# Shaping a minibinder interface with PtsN

The target is PtsN, a PTS IIA-like nitrogen regulatory protein from Thalassotalea.

Target sequence: MKLEQLLSPDCTVCAVPGTSKKGVLQQISRIAANAFKTAKEKELLNALIAREKLSSTGIGKGIAIPHGRLLDSQQIIAVLITTETPVSFDAIDDQPVDIFFALFVPEDHCHQHLQTLAAIAAFLGDKDNARRLRKCTNSKQLFELATNQLD

Starting minibinder, 92 residues: MEEKEKKKERLKELKSLFLSLAKEAEKTGDEIDIYFIKIVLVDIFEESAESFENPDEFEEFVKEFKKEYPDLVDEDFKRILKRQLRFIKKNR

Structure prediction before any mutation:
Amino acid sequence: MKLEQLLSPDCTVCAVPGTSKKGVLQQISRIAANAFKTAKEKELLNALIAREKLSSTGIGKGIAIPHGRLLDSQQIIAVLITTETPVSFDAIDDQPVDIFFALFVPEDHCHQHLQTLAAIAAFLGDKDNARRLRKCTNSKQLFELATNQLD
Amino acid sequence: MEEKEKKKERLKELKSLFLSLAKEAEKTGDEIDIYFIKIVLVDIFEESAESFENPDEFEEFVKEFKKEYPDLVDEDFKRILKRQLRFIKKNR
């Protein structure tokens, strides 16, 4: 699955206020709930928290891939945000995080989400891609860069 | 019987995917690829714990990964495994 098939303008938000680990997860869940009416913000947040409790999804270099499983969803929901200021996220390299690519996956597509996460990590792990995403000043620009895969 | 066959096949697919990703991380040596592989391993063990009725079967599954990638199964990861094992014992 390609990133342009996952993201919509409504779920791609630039310069979100960086508050706290839980605060950013709440913001992500709110964005997802507003973009996809079939899922409730509280359920989305609980899914992210359940996975995050096992270990941080901060993959290093200011990047996190929060994710969780949805019981009653038929579709993958993705949210991409950057934050105004980096957020302490317990990332494995102890660096704060300012790029979050979140993924909500239906229960019956478990190993499919690992392939999707790998594609997201490869995209964000490229230093040039991350740099350009951080330079975005508005959500439209962020969406266009992410979906055009910086080509 | 068919349920067990499907479970066994799914676990094989998860292991195959992990080996492919780990091989790529070894080639690059990049920290972010290594950190991502640890996240994948947690997801695999969370999903596999739900598929096992017997804690001994889960421990054997984990052993396969420890043999192939001992450096990825560090002290932080061992803590996660103990938590998953307690979950299986509590719910079985």
């Amino acid at each position: 699955m390609k990133l342009e098939q996952l993201l919509s303008p409504d779920c791609t938000v630039c310069a979100v206020p960086g508050t706290s680990k839980k605060g950013v997860l709440q913001q992500i869940s709110r964005i997802a709930a507003n973009a996809f009416k079939t899922a409730k913000e509280k359920e989305l947040l609980n899914a992210l928290i359940a996975r995050e409790k096992l270990s941080s999804t901060g993959i290093g270099k200011g990047i996190a891939i929060p994710h969780g499983r949805l019981l009653d969803s038929q579709q993958i929901i993705a949210v991409l945000i950057t934050t105004e200021t980096p957020v302490s996220f317990d990332a494995i390299d102890d660096q704060p995080v300012d790029i979050f690519f979140a993924l909500f996956v239906p229960e019956d597509h478990c190993h499919q989400h690992l392939q999707t996460l790998a594609a997201i990590a490869a995209f964000l792990g490229d230093k040039d891609n991350a740099r350009r995403l951080r330079k975005c000043t508005n959500s439209k620009q962020l969406f266009e860069l992410a979906t055009n895969q910086l080509d | 019987m068919e349920e067990k066959e499907k479970k066994k096949e799914r676990l094989k697919e998860l292991k195959s995917l992990f080996l492919s990703l780990a091989k790529e991380a070894e080639k690059t040596g990049d920290e972010i690829d290594i950190y991502f592989i640890k996240i994948v391993l947690v997801d695999i063990f969370e999903e596999s714990a739900e598929s096992f009725e017997n804690p001994d079967e889960f421990e054997e599954f984990v052993k396969e990964f420890k043999k192939e990638y001992p450096d990825l199964v560090d002290e932080d990861f061992k803590r996660i495994l103990k938590r998953q094992l307690r979950f299986i014992k509590k719910n079985r």

The site on PtsN combines nonpolar side chains, including L54, I59, I65 and L114, with the polar R51, H67 and R69. The binder lays helix 2 across it, flanked by helices 1 and 4. All structures and outcomes here are computed, not measured. Each design mutates the baseline, the best binder so far, and is compared with it.

## Helix 2 across the site

Design 1 combines V42L and D43S. Binder V42 rests against target R51 and L54, while D43 forms a salt bridge with R51 and a hydrogen bond with H67. The design ranks far lower, with no reliable binding pose. Serine lacks the charge and leucine adds bulk, so either could be responsible.

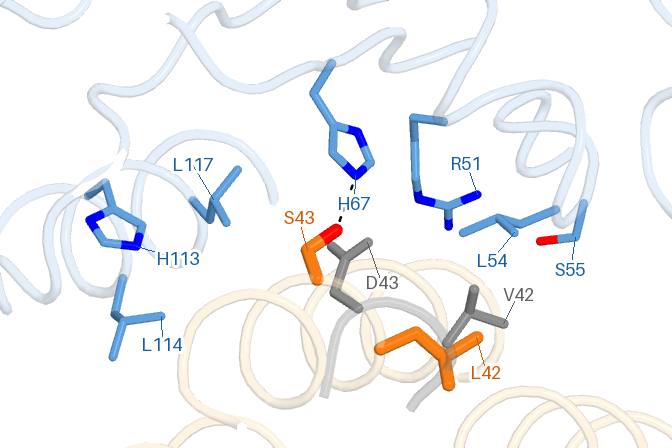
D43S and V42L near target R51, L54 and H67, with old side chains gray, new ones orange and target residues blue. Each close-up shows one of several predicted models, with close polar atoms joined by dashes; the text goes by what most predictions agree on, which may be fewer bonds.

Design 2 pairs Y35T, replacing a ring that lies on target I59 and I92, with V42Q. The modelled interface deteriorates sharply, and the binder cannot be placed confidently. Lost ring packing or a longer, polar residue at 42 might explain this.

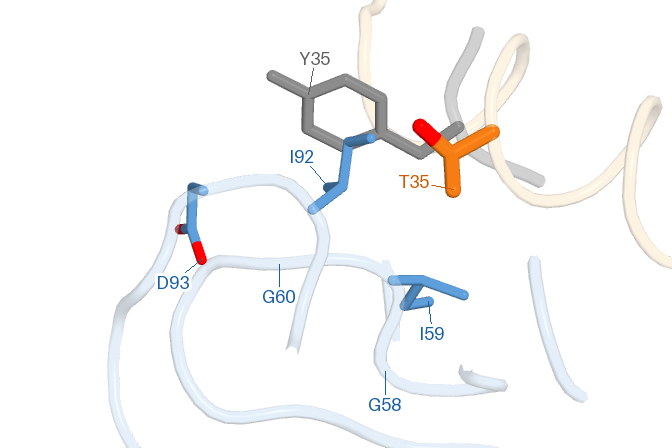
Y35T beside target I59 and I92.

Design 3 carries S16E, away from the interface, with I32V and I39V. Binder I32 touches target I59 and G125; I39 touches T57, I59 and I65 and makes a backbone hydrogen bond to R51. The rank is essentially unchanged, so the baseline stays. V32 trades G125 for K61, and V39 loses only I65, suggesting that both positions tolerate a smaller branched residue.

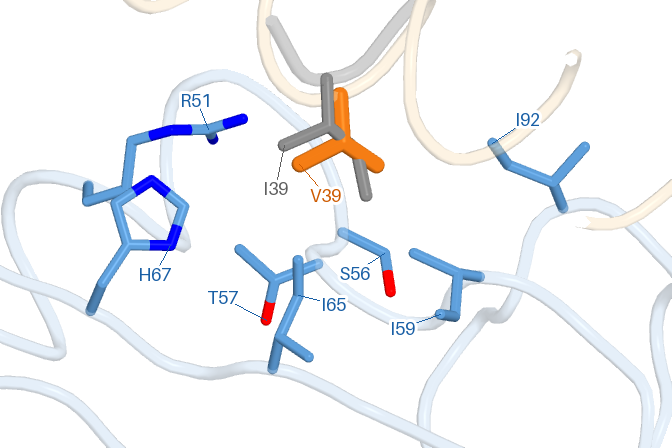
I39V among target R51, T57, I59 and I65.

Design 4 introduces D43L and E46A, replacing the acids paired with target R51 and R69. It ranks much lower and yields no dependable pose. Both arginines would lose their charge partners, a plausible cause.

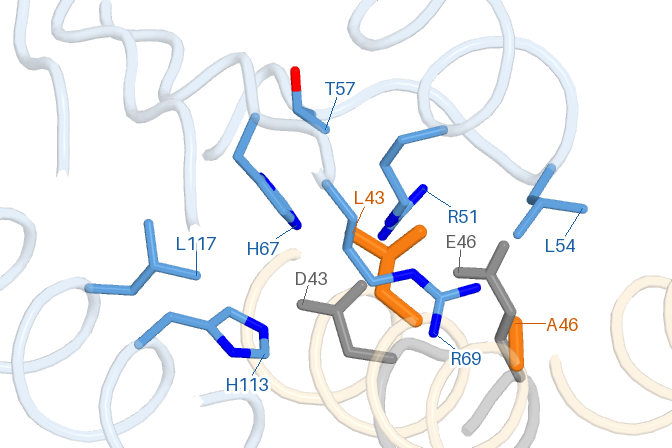
D43L and E46A laid onto the earlier pose, near target R51, H67 and R69.

In design 5, K38L alters a lysine that grazes target I92, and V42I enlarges the valine against R51 and L54. Again the rank falls steeply, without a credible pose. Position 42 may have little spare room, although K38L could also contribute.

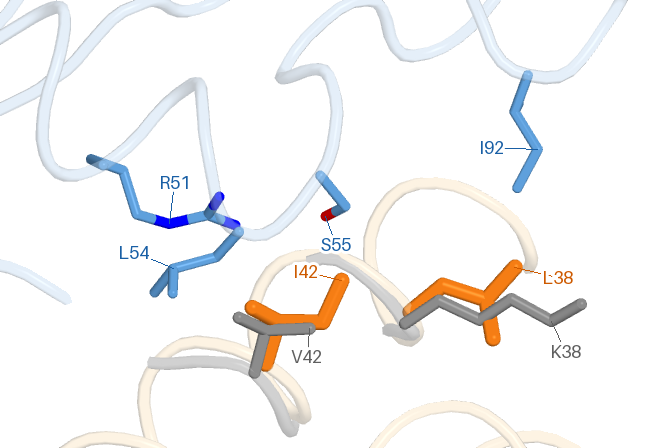
V42I and K38L with target R51, L54 and I92.

## The flanking helices

Design 6 makes L14Y in helix 1, where leucine contacts target L114, and R83E in helix 4, where arginine touches L54 and hydrogen-bonds to the K53 backbone. It ranks level with the baseline and is not kept. Y14 retains L114 and adds a hydrogen bond to H113, while E83 loses contact. Gain and loss may cancel.

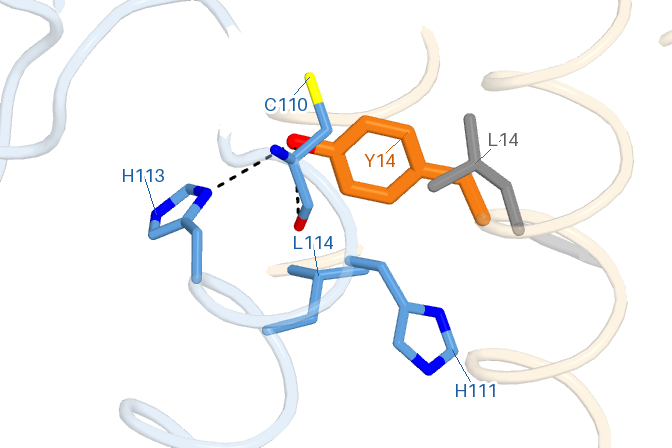
L14Y beside target H113 and L114.

Design 7 joins L17I, at a leucine touching target L114 and Q115, with L19K, which has no lasting target contact. The modelled interface improves, making this the baseline. I17 now meets H111 and L114, while K19 stays off the target. Isoleucine may fit this patch better, but the two effects cannot be separated.

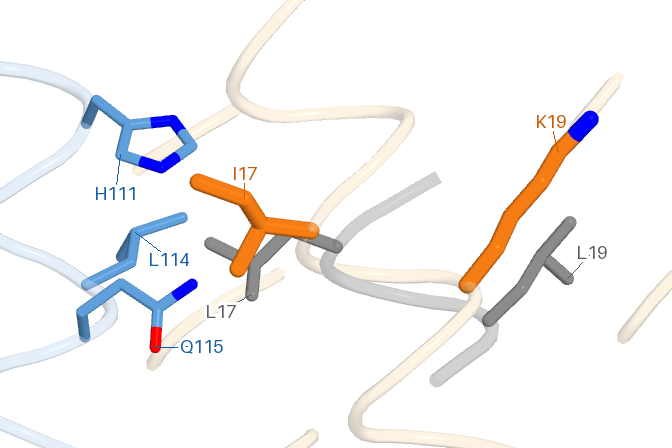
L17I and L19K, with target H111, L114 and Q115.

## The two ends of helix 2

Design 8 tests E46Y alone. The binder's glutamate lies against target L54 and forms a salt bridge with R69. The rank holds steady, and the baseline stands. Tyrosine packs against both residues, apparently compensating for the lost charge pair.

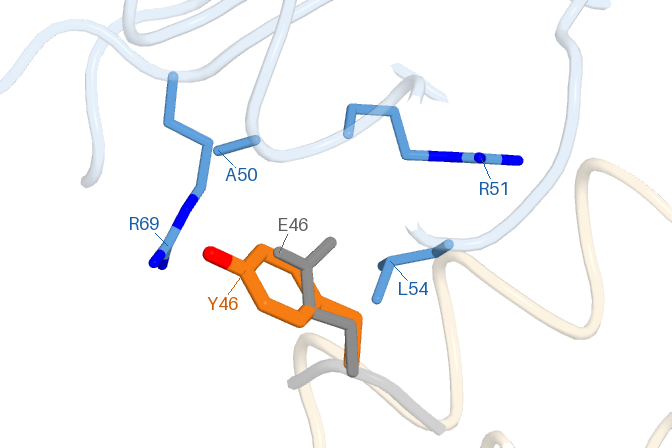
E46Y near target L54 and R69.

Design 9 repeats E46Y alongside R10E and Y35N. Binder R10 hydrogen-bonds to the backbone of target E107, and Y35 covers I59 and I92. This combination ranks higher, and all three mutations carry forward. N35 keeps both contacts and adds a hydrogen bond to the I59 backbone. E10 only brushes H111, Y46 touches L54, and binder E47 gains a hydrogen bond to H113. Since E46Y alone was neutral, the gain probably needs at least one of the other mutations.

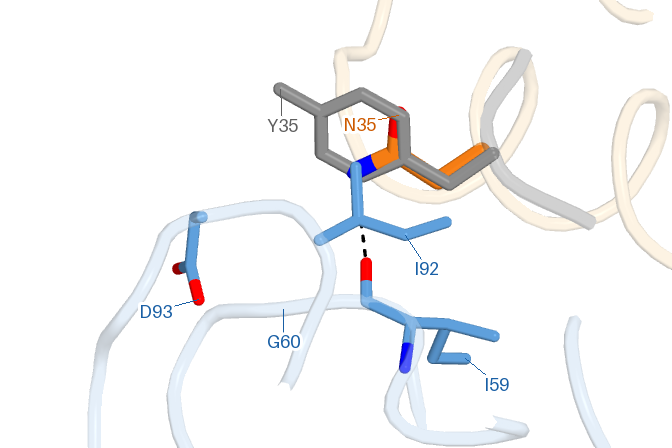
Y35N beside target I59 and I92.

Design 10 brings together N35F, I39V and I80V. Binder N35 and I39 share target I59, while I80 barely reaches L54. The ranking hardly moves, and none is retained. F35 exchanges the hydrogen bond for contact with D93, V39 loses I59 and I65, and V80 settles against L54. Binder I32 also loses K61. New packing may offset these losses.

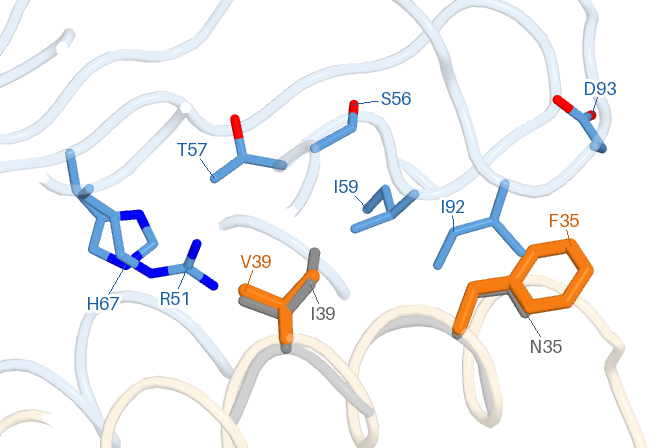
I39V and N35F near target T57, I59, I92 and D93.

Design 11 contains D43N, E47N and R79T. Binder D43 engages target R51 and H67, E47 engages R69 and H113, and R79 hydrogen-bonds to the L54 backbone. It ranks far lower, leaving the pose uncertain. Asparagine can hydrogen-bond but cannot form salt bridges, so lost charge is a likely contributor.

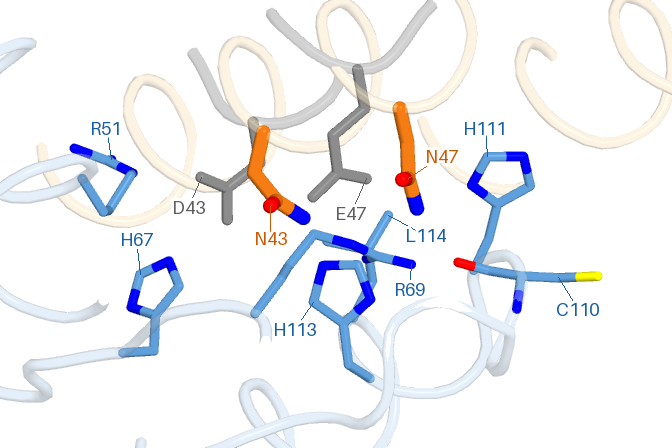
D43N and E47N laid onto the earlier pose, near target R51, H67, R69 and H113.

Design 12 combines I39V, at the isoleucine touching target T57, I59 and I65, with E47D, at the acid engaging R69 and H113. It also includes N54T in a binder loop away from the target. The design ranks higher and becomes the baseline. V39 keeps T57 and its backbone bond to R51, D47 keeps the R69 salt bridge but loses H113, and binder I17 regains H111. The shorter acid may suit R69, though these contacts do not clearly explain the gain.

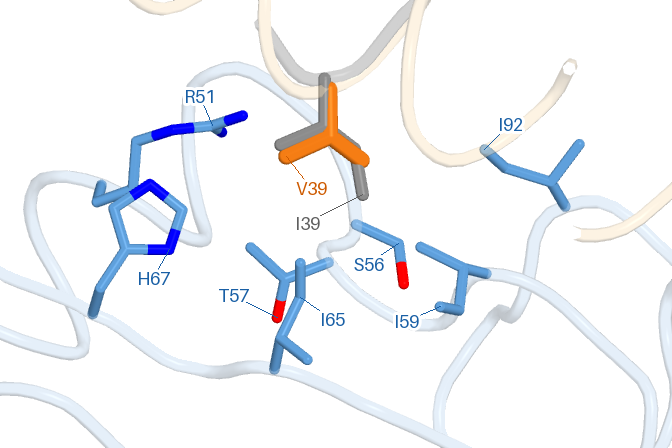
I39V with target R51, T57, I59 and I65.

## Helix 3 and the surroundings of target L54

Design 13 makes E60A in helix 3, at a residue with no steady target contact. The rank stays about the same, as does the baseline. Alanine makes no contact either, which probably explains the indifference.

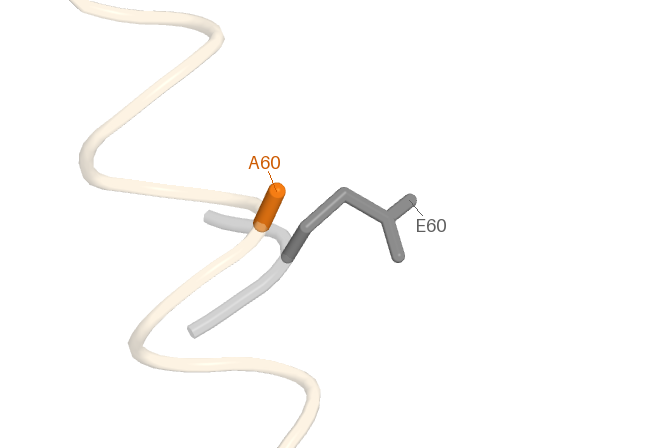
E60A, with no target residue close enough to draw.

Design 14 changes only the tyrosine resting on target L54, through Y46M. The modelled interface deteriorates markedly. Methionine still touches L54, but binder R83 no longer does. Glutamate served about as well as tyrosine earlier, so ring loss alone is an incomplete explanation; methionine may support the neighboring packing poorly.

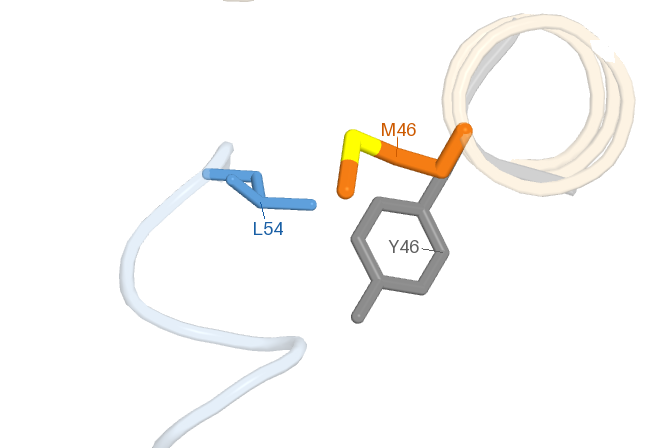
Y46M beside target L54.

Design 15 introduces E13P, L21S and V42A. Binder E13 contacts target H111, L21 skims L114 and A118, and V42 sits against R51 and L54. The result ranks far lower. P13 and S21 make no steady contacts, and A42 only grazes R51, L54 and S55. Binder I17 loses H111 and I80 loses L54, although K38 gains I92. Alanine may underfill its space, and proline may distort helix 1.

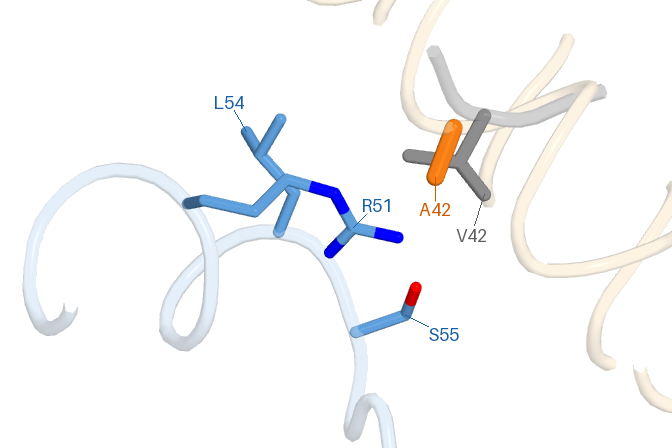
V42A near target R51, L54 and S55.

Design 16 couples D43H, at the partner of target R51 and H67, with R79P, at a residue now lacking steady contact. The rank drops heavily, and no trustworthy pose emerges. Histidine removes the negative charge, while proline could disrupt helix 4.

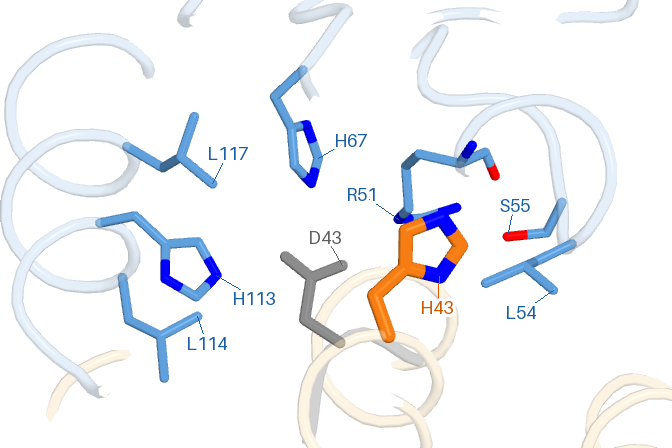
D43H laid onto the earlier pose, near target R51, H67 and H113.

Design 17 makes F77R and R83M. Binder F77 has no steady target contact, while R83 leans on target L54. It ranks lower. R77 just reaches S55 and M83 barely meets L54, though V39 regains I59. Because R83E appeared in a neutral design, lost contact at 83 may not be the whole cause; F77 might support the binder's fold.

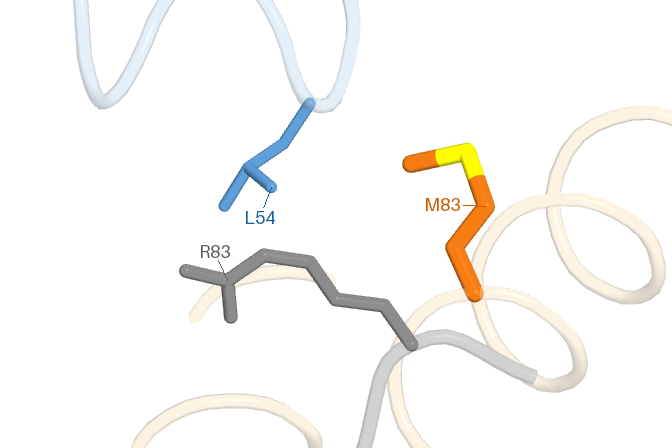
R83M beside target L54.

Design 18 applies R79Y alone, at an arginine making no lasting target contact. The modelled interface improves, and the mutation is kept. Y79 packs against target L54, although binder I17 loses H111. The ring probably helps by covering more of that leucine's nonpolar surface.

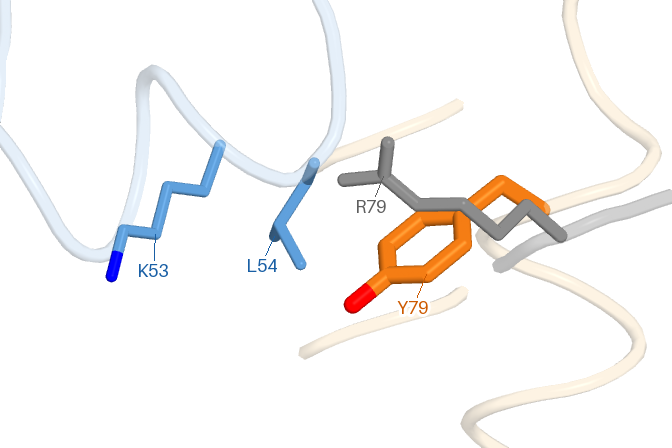
R79Y near target K53 and L54.

## The interface as a whole

Design 18 is the best overall, ranking far above the start with a confidently predicted interface. It carries R10E, L17I, L19K, Y35N, I39V, E46Y, E47D, N54T and R79Y.

Final sequence: MEEKEKKKEELKELKSIFKSLAKEAEKTGDEIDINFIKVVLVDIFYDSAESFETPDEFEEFVKEFKKEYPDLVDEDFKYILKRQLRFIKKNR

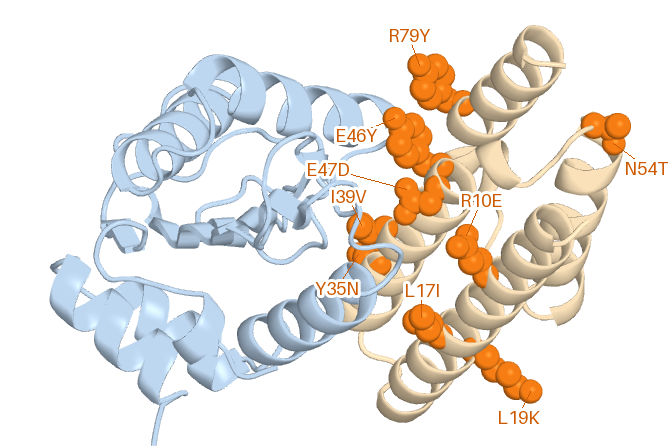
The final complex, with target pale blue, binder pale orange and side chains that differ from the start as orange spheres.

The predictions favor aspartate at binder position 43, facing target R51, H67 and H113, and an acid at 47 for R69. Around target L54 they favor valine at 42 and tyrosines at 46 and 79, supported by I80 and R83. Binder N35 offers both packing and a backbone hydrogen bond at target I59, though aromatic residues are also tolerated there.

Nonpolar contacts complete the predicted interface: binder I17 and V40 meet target L114, I32 meets I59 and I63, and the never-mutated F36 lies against I65, L117, A118 and A121. Position 39 accepts valine or isoleucine.

The predictions argue against methionine at 46 and against replacing V42 or D43. Every design altering either of those two ranks far lower, although each also carries other mutations. Prolines within the helices appear only in such designs and are best treated with caution.